The target is a helix-turn-helix transcriptional regulator from Ruminococcus: MPAKKITANDVISKRLRSIRAGNDITQAKIAKRLSMTQTAVSRWERQFGTMNAEQIVTYCKIIGANPEEIFAEYCRERSVRR

The starting design is a 67-residue minibinder: RKKYYEFKKSGDFNSEEEEYYIMLDRLYYFKRNSENKEFIRDAFDDIYDMLKEDGLDDFLEILEEIL

Structure prediction before any mutation:
């Protein structure tokens, strides 16, 4: 019975949504500011591992997160969850 | 950096190798543009350990060139 596996993307997704919601920032606000669809913003939040560095910086700046810290946390979670 | 682009052009990464390539590309950007070097060093160390454990020597060579 394979256990459900929590990925680094899952951990980072939860952290980003928590930071965004904690600052009262909606996906719609981000989408409008960046000229993206809400679906595309949702995809970034669910699949952090696919974002490039400029996307990470831009997204984190809007929600009030430190992009270098989030990137380092992703790498750590990827490393420990091997 | 020349090895990095040549390595990318080879184009035959499986999905796990593609993830490492993306992490190296992000690390390169942050190293050149970040104010928070402590976080970038932490990221470097974790990527190094993953590549070493997986025996991905070509990726390790590229990682060392980013410094």
């Amino acid at each position: 019975m394979p256990a459900k596996k929590i990925t680094a993307n899952d951990v980072i997704s939860k952290r980003l949504r928590s930071i965004r919601a904690g600052n009262d920032i909606t996906q719609a606000k981000i989408a409008k500011r960046l000229s993206m669809t809400q679906t595309a913003v949702s995809r970034w939040e669910r699949q952090f591992g696919t974002m490039n560095a400029e996307q990470i910086v831009t997204y984190c700046k809007i929600i009030g997160a430190n992009p270098e810290e989030i990137f380092a946390e992703y790498c750590r979670e990827r490393s420990v969850r091997r | 950096r020349k090895k990095y682009y040549e390595f990318k052009k080879s184009g035959d990464f499986n999905s796990e190798e593609e993830e490492y390539y993306i992490m190296l590309d992000r690390l390169y950007y942050f190293k050149r543009n970040s104010e928070n070097k402590e976080f970038i060093r932490d990221a470097f160390d974790d990527i190094y350990d993953m590549l070493k454990e997986d025996g991905l020597d070509d990726f390790l060579e590229i990682l060392e060139e980013i410094l």

The site is mostly helical. Target Ala53, Ile56, Val57, Phe71, Ala72 and Cys75 form a nonpolar middle, flanked by Glu68 and Glu69 at one end and Arg76, Arg78 and Arg82 at the other. The binder covers it with helices 2 and 3 and the loop between them. All structures and outcomes here are computed rather than measured, so read every change in binding as a prediction.

## Mutant 1

Q: Relative to the starting design, would I22R/Y28Q be expected to raise or lower binding?

A: Raise it, most likely. Both mutations lie in helix 2. Binder Ile22 grazes target Gly49 and Met51, Arg22 grazes only Gly49, and position 28 makes no lasting contact either way. Binder Arg26 shifts a backbone hydrogen bond from target Phe48 to Met51. These small changes do not clearly explain the gain. Both mutations carry forward.

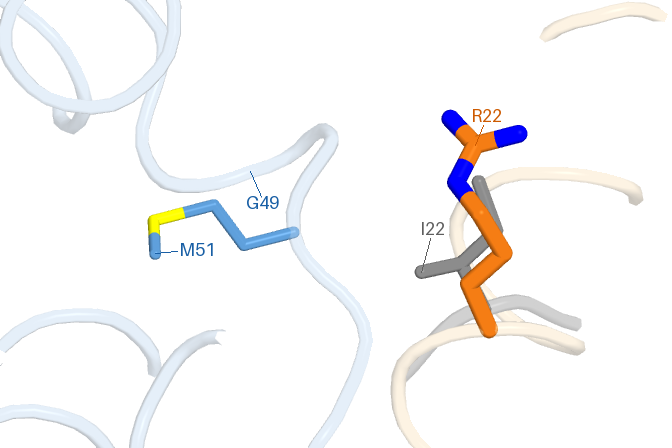
I22R near target Gly49 and Met51, with the old side chain gray, the new one orange and target residues blue. Here and below, any dashes link polar atoms that lie close in one sampled model; a bond that most other predictions lack is treated as absent in the text.

## Mutant 2

Q: Does R26P/L27K leave the target bound more firmly than the best design so far does?

A: No, far less firmly, by prediction, and no reliable binding arrangement emerges. Binder Arg26 normally hydrogen-bonds to the target backbone and joins binder Leu27 against target Phe71. Proline probably distorts helix 2, while lysine brings charge to a nonpolar patch; either could be responsible. Neither is kept.

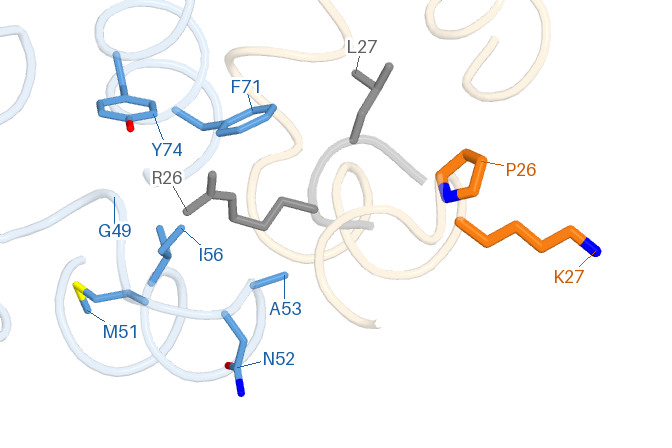
R26P/L27K laid onto the earlier design's pose, near target Gly49, Met51 and Phe71.

## Mutant 3

Q: If F39Y/D46W were adopted, would it be worth keeping for binding purposes?

A: Not especially; predicted binding barely changes, and the pair is dropped. In helix 3, Tyr39 retains the phenylalanine's contacts with target Glu68 and Glu69 but loses Ala72. Binder Trp46 gives up the aspartate's salt bridge to target Arg76 and reaches Val80. Added surface may offset the lost charge pairing.

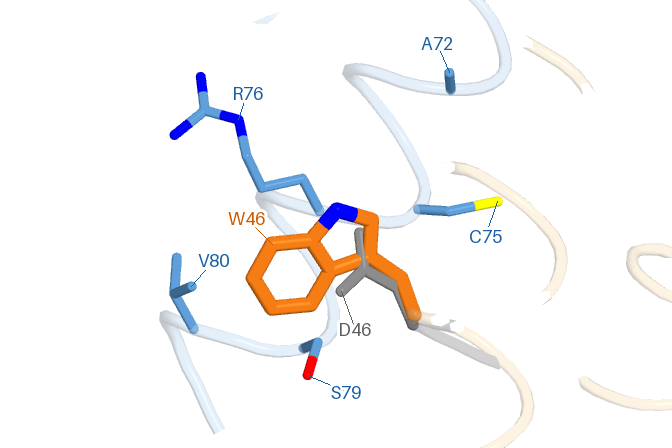
D46W beside target Cys75, Arg76, Ser79 and Val80.

## Mutant 4

Q: Relative to the best design so far, should R26T/D46V raise or lower binding?

A: Neither; predicted binding stays about level. The shorter Thr26 keeps target Ala53 and Phe71 but loses Asn52, Ile56 and the arginine's backbone hydrogen bonds. Binder Val46 still touches target Cys75 and Arg76, without a salt bridge. Those polar bonds appear dispensable, although new contacts, such as binder Met23 with target Cys75, may compensate. The pair is not adopted.

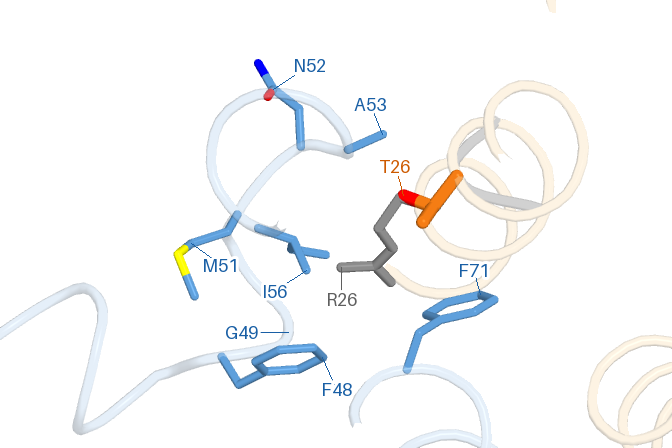
R26T with target Gly49, Met51, Ala53 and Phe71.

## Mutant 5

Q: Is the target held more firmly with E19W/M50Y?

A: No, less firmly in the prediction, so both are discarded. In helix 2, Trp19 trades the glutamate's salt bridge with target Arg78 for a hydrogen bond to Tyr74. In helix 3, Tyr50 keeps target Ser79 and Arg82 but loses the methionine's contact with Arg78. A poorer fit around that arginine may explain the decline.

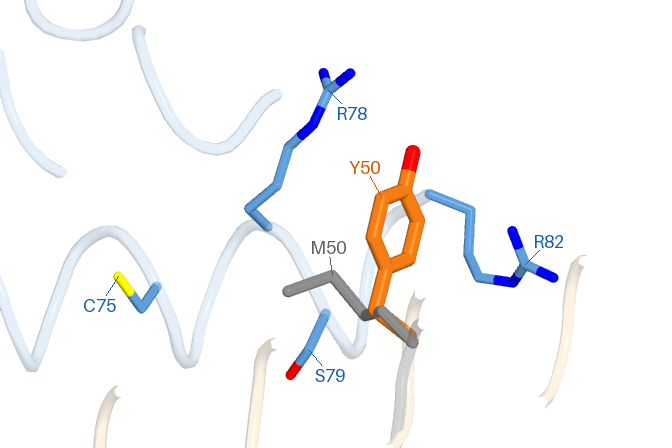
M50Y among target Cys75, Arg78, Ser79 and Arg82.

## Mutant 6

Q: Would Y29A/I47A be worth keeping for binding?

A: No, predicted binding declines sharply, and the binder cannot be placed with confidence. Its Tyr29, in helix 2, ordinarily rests against target Ala53 and Glu54, and its Ile47, in helix 3, against target Cys75. Trimming both to alanine probably removes support from the interface and perhaps from the binder's own core.

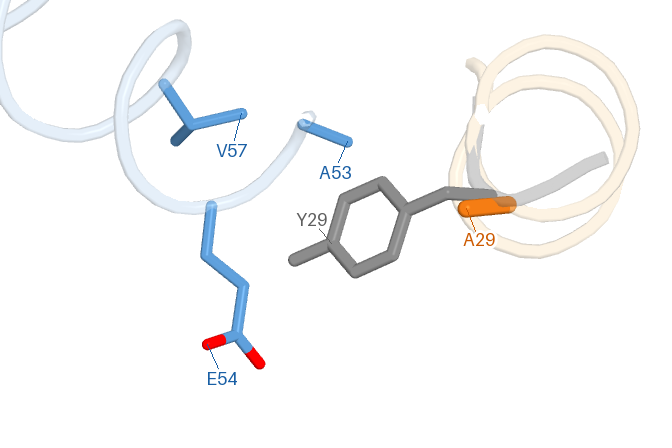
Y29A laid onto the earlier design's pose, near target Ala53, Glu54 and Val57.

## Mutant 7

Q: Would Y29T/E53Q be expected to raise or lower binding?

A: Neither; the prediction is close to that for the best design so far, which stands. Binder Thr29 keeps target Ala53 but loses Glu54. In helix 3, Gln53 replaces a salt bridge to target Arg82 with a hydrogen bond. Neither the ring nor the charge seems essential when part of each contact survives.

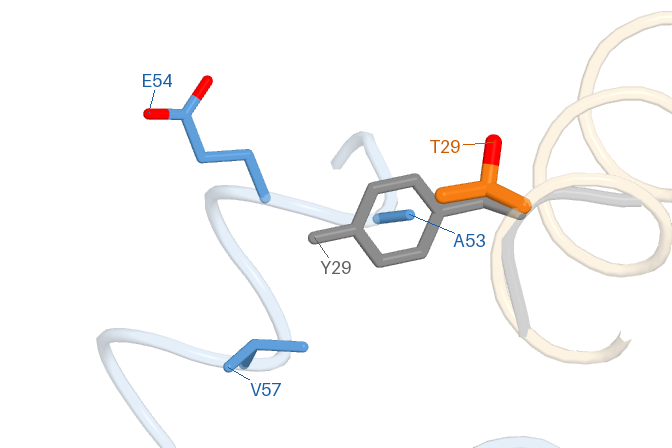
Y29T facing target Ala53, Glu54 and Val57.

## Mutant 8

Q: Does Y4L/R26T leave the target bound more firmly than the best design so far does?

A: Yes, more firmly, as modelled, and both mutations carry forward. Position 4, in helix 1, has no stable target contact before or after. Binder Thr26 again keeps only target Ala53 and Phe71, while binder Tyr20 gains a hydrogen bond to target Arg78, and binder Arg22 to the backbone of target Gly49. R26T is neutral alongside D46V, so Y4L may help, or D46V may mask a benefit of threonine.

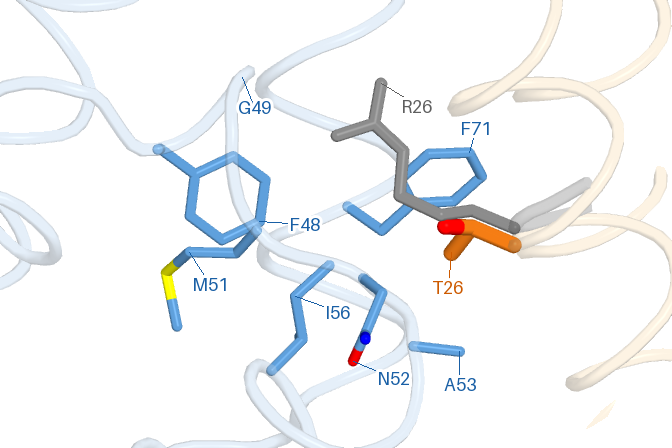
R26T near target Gly49, Ala53, Ile56 and Phe71.

## Mutant 9

Q: If T26F/A43W were adopted, would it be worth keeping?

A: No, predicted binding falls steeply. Binder Phe26 adds contacts with target Asn52 and Ile56. In helix 3, Trp43 keeps the alanine's contacts with target Phe71 and Ala72 but exchanges Cys75 for Glu68. Farther away, binder Glu19 and Tyr20 lose their bonds to target Arg78. The extra bulk in the middle plausibly shifts the binder, so touching more residues locally need not help.

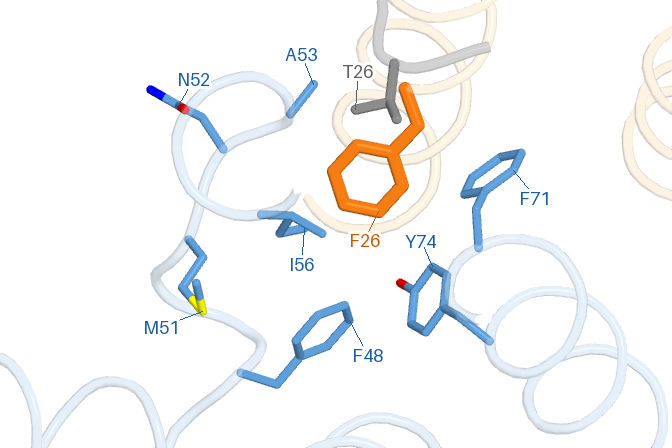
T26F beside target Asn52, Ala53, Ile56 and Phe71.

## Mutant 10

Q: Against the best design so far, would Y20E/I47E raise or lower binding?

A: Lower it greatly, the prediction says, and neither is kept. Binder Glu20 forms a salt bridge with target Arg78, replacing the tyrosine's hydrogen bonds to Arg78 and Arg82. Binder Glu47 leaves target Cys75 to pair with Arg76, and binder Ala43 loses target Phe71 and Ala72. The new salt bridges apparently cannot repay the disturbed nonpolar packing.

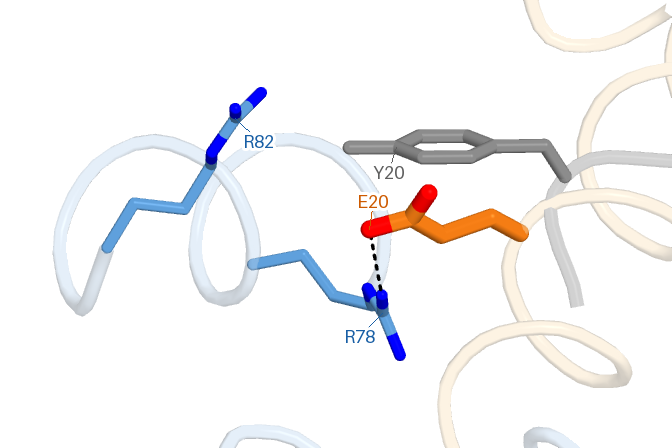
Y20E with target Arg78 and Arg82.

## Mutant 11

Q: Does L27M/D54G give a firmer hold on the target?

A: No, the modelled hold is weaker, and the pair is dropped. Binder Met27 meets target Phe71 as leucine does, but binder Met23 loses that ring. Gly54, in helix 3, forfeits the aspartate's salt bridge to target Arg82. The lost charge, glycine's tendency to loosen helices or methionine's flexibility could each contribute.

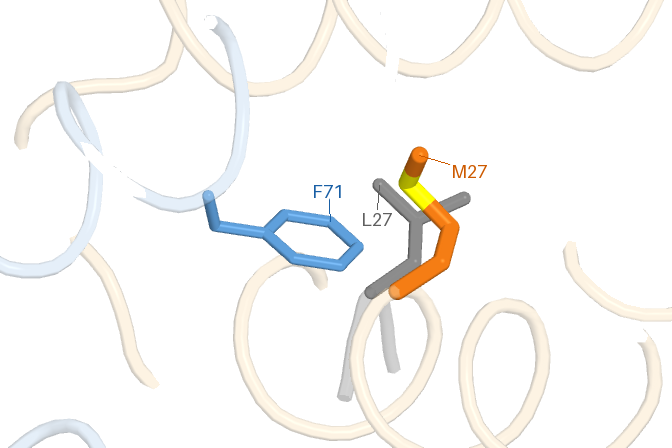
L27M next to target Phe71.

## Mutant 12

Q: For binding purposes, is M23E/F30E worth adopting?

A: No, predicted binding is far poorer, with no dependable placement of the binder. Its Met23 ordinarily lies against target Phe71, Tyr74 and Arg78, and its Phe30 against target Val57, Pro67, Glu68 and Phe71. Burying glutamates along this face of helix 2 is probably costly, and target Glu68 may also repel binder Glu30.

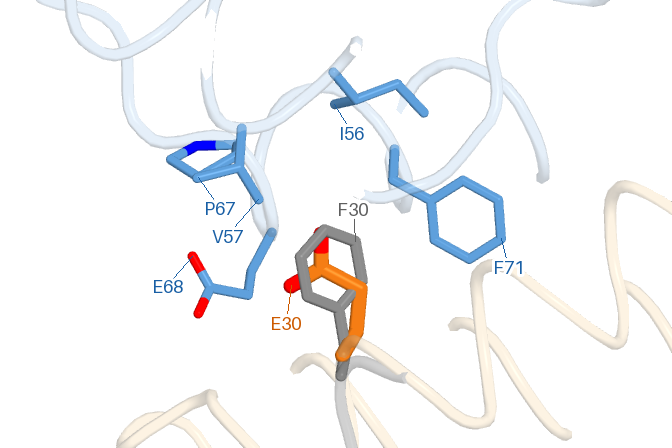
F30E laid onto the earlier design's pose, near target Val57, Pro67, Glu68 and Phe71.

## Mutant 13

Q: Would R1M/Y21L be expected to raise or lower binding?

A: Raise it, by prediction, and both mutations carry forward. Neither position 1, at the binder's tip, nor position 21, in helix 2, holds a steady contact before or after, and binder Tyr20 even loses target Arg78. The contacts do not explain the gain; an effect on the binder's own fold is possible.

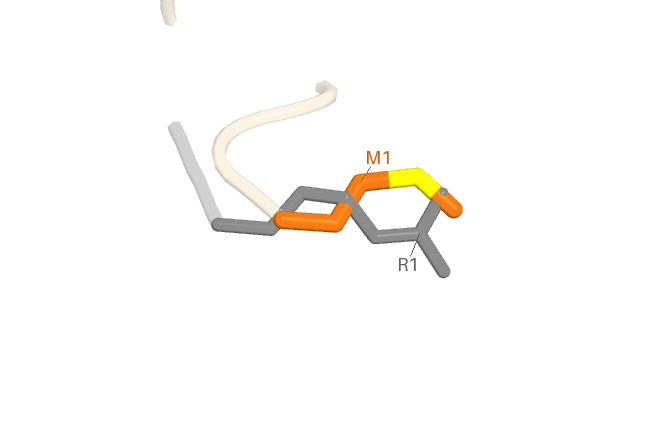
R1M, with no target residue close enough to be drawn.

## Mutant 14

Q: Does F39I/E53R bind the target more firmly than the best design so far?

A: No, about as firmly, as modelled, and it is set aside. Binder Ile39 keeps target Glu68 and Glu69 but loses Ala72. Binder Arg53 replaces the salt bridge to target Arg82 with a nearby like charge, yet hydrogen-bonds to the backbone of target Ser79, which may offset the repulsion.

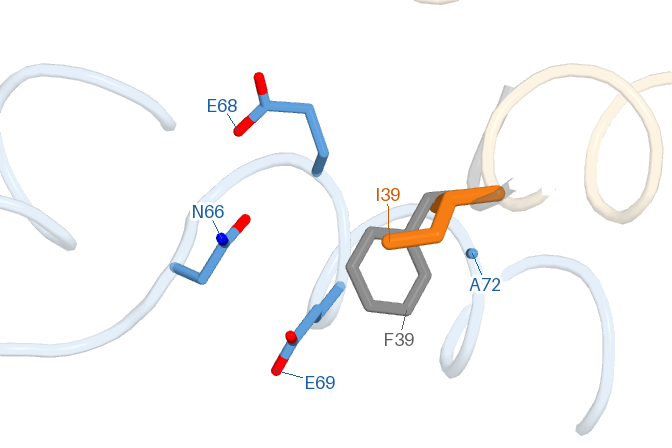
F39I near target Asn66, Glu68, Glu69 and Ala72.

## Mutant 15

Q: Would E19Y/E53W be worth keeping?

A: Not especially; predicted binding hardly moves, so neither stays. Binder Tyr19 touches target Gly49 and Arg78 without the former salt bridge, and binder Trp53 loses target Arg82 altogether. Binder Glu16 and Asp54 pair with the same arginines, which may cushion both losses.

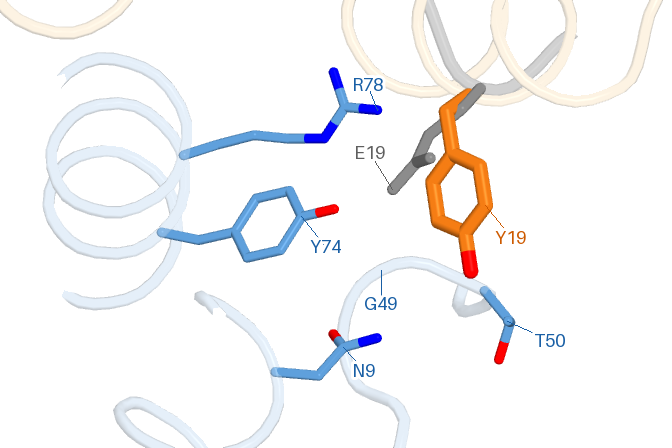
E19Y with target Gly49, Tyr74 and Arg78.

## Mutant 16

Q: Relative to the best design so far, should E16N/E53D raise or lower binding?

A: Neither; expected binding is much the same, and the pair is not retained. In helix 2, Asn16 turns a salt bridge with target Arg78 into a hydrogen bond, while the binder's shorter Asp53 still pairs with target Arg82. Both arginines keep polar partners, consistent with the small effect.

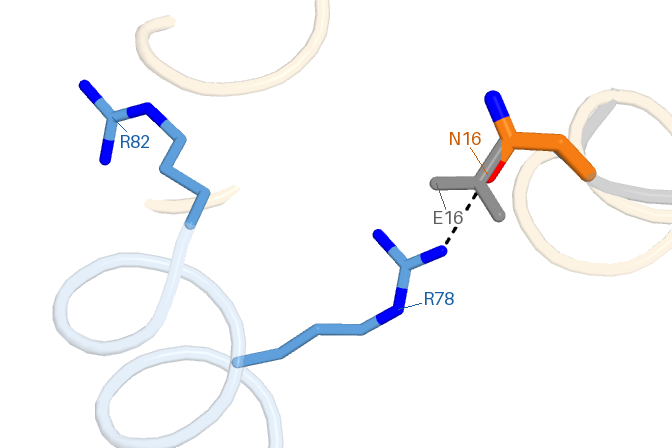
E16N near target Arg78 and Arg82.

## Mutant 17

Q: Is the target bound more firmly with F39L/D46N?

A: No, about as firmly in the prediction, so neither carries forward. Binder Leu39 covers target Glu68, Glu69 and Ala72 as phenylalanine does. Binder Asn46 stays against target Cys75, Arg76 and Ser79 without the salt bridge, again suggesting that this charge is optional.

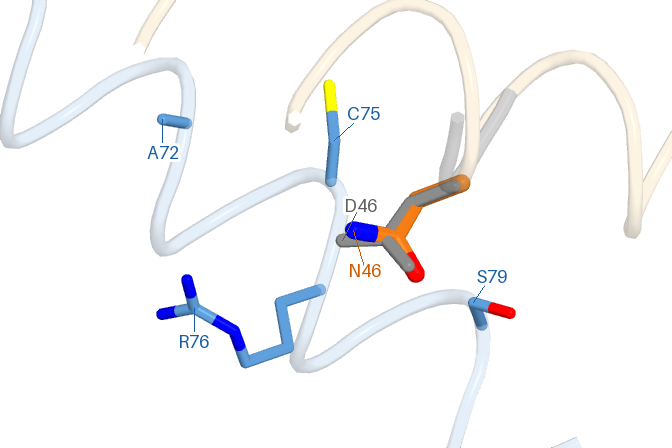
D46N beside target Cys75, Arg76 and Ser79.

## The final design

The best design overall is mutant 13, which carries R1M/Y4L/Y21L/I22R/R26T/Y28Q and is predicted to bind far better than the start, with a confidently modelled interface: MKKLYEFKKSGDFNSEEEEYLRMLDTLQYFKRNSENKEFIRDAFDDIYDMLKEDGLDDFLEILEEIL

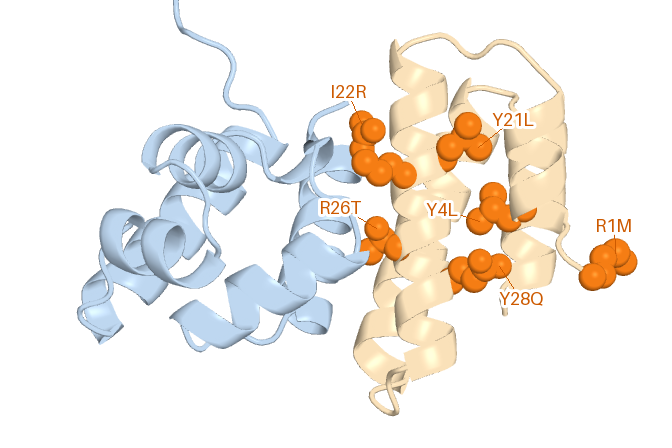
The final complex, with the target pale blue, the binder pale orange and side chains that differ from the start as orange spheres.

## What this target wants

The predictions favor a nonpolar binder face over target Phe71 and Cys75, built from Met23, Leu27 and Phe30 in helix 2 and Ala43 and Ile47 in helix 3. Binder position 26 accepts threonine or arginine, position 29 tyrosine or threonine, and position 39 aromatic or branched nonpolar side chains.

Around the target's arginines, the favored binder places Glu16, Glu19, Tyr20, Asp46, Met50, Glu53 and Asp54. The charges at 16, 19, 46 and 53 each appear replaceable, whereas mutants altering Met50 or Asp54 fare worse. Positions away from the interface also deserve attention, since every predicted gain includes one.

Because the mutations come in pairs, individual blame remains an inference. The predictions nevertheless favor keeping charge out of the nonpolar middle, avoiding proline and glycine in the contacting helices, and neither trimming binder positions 29 and 47 together nor crowding 26 and 43 with large rings.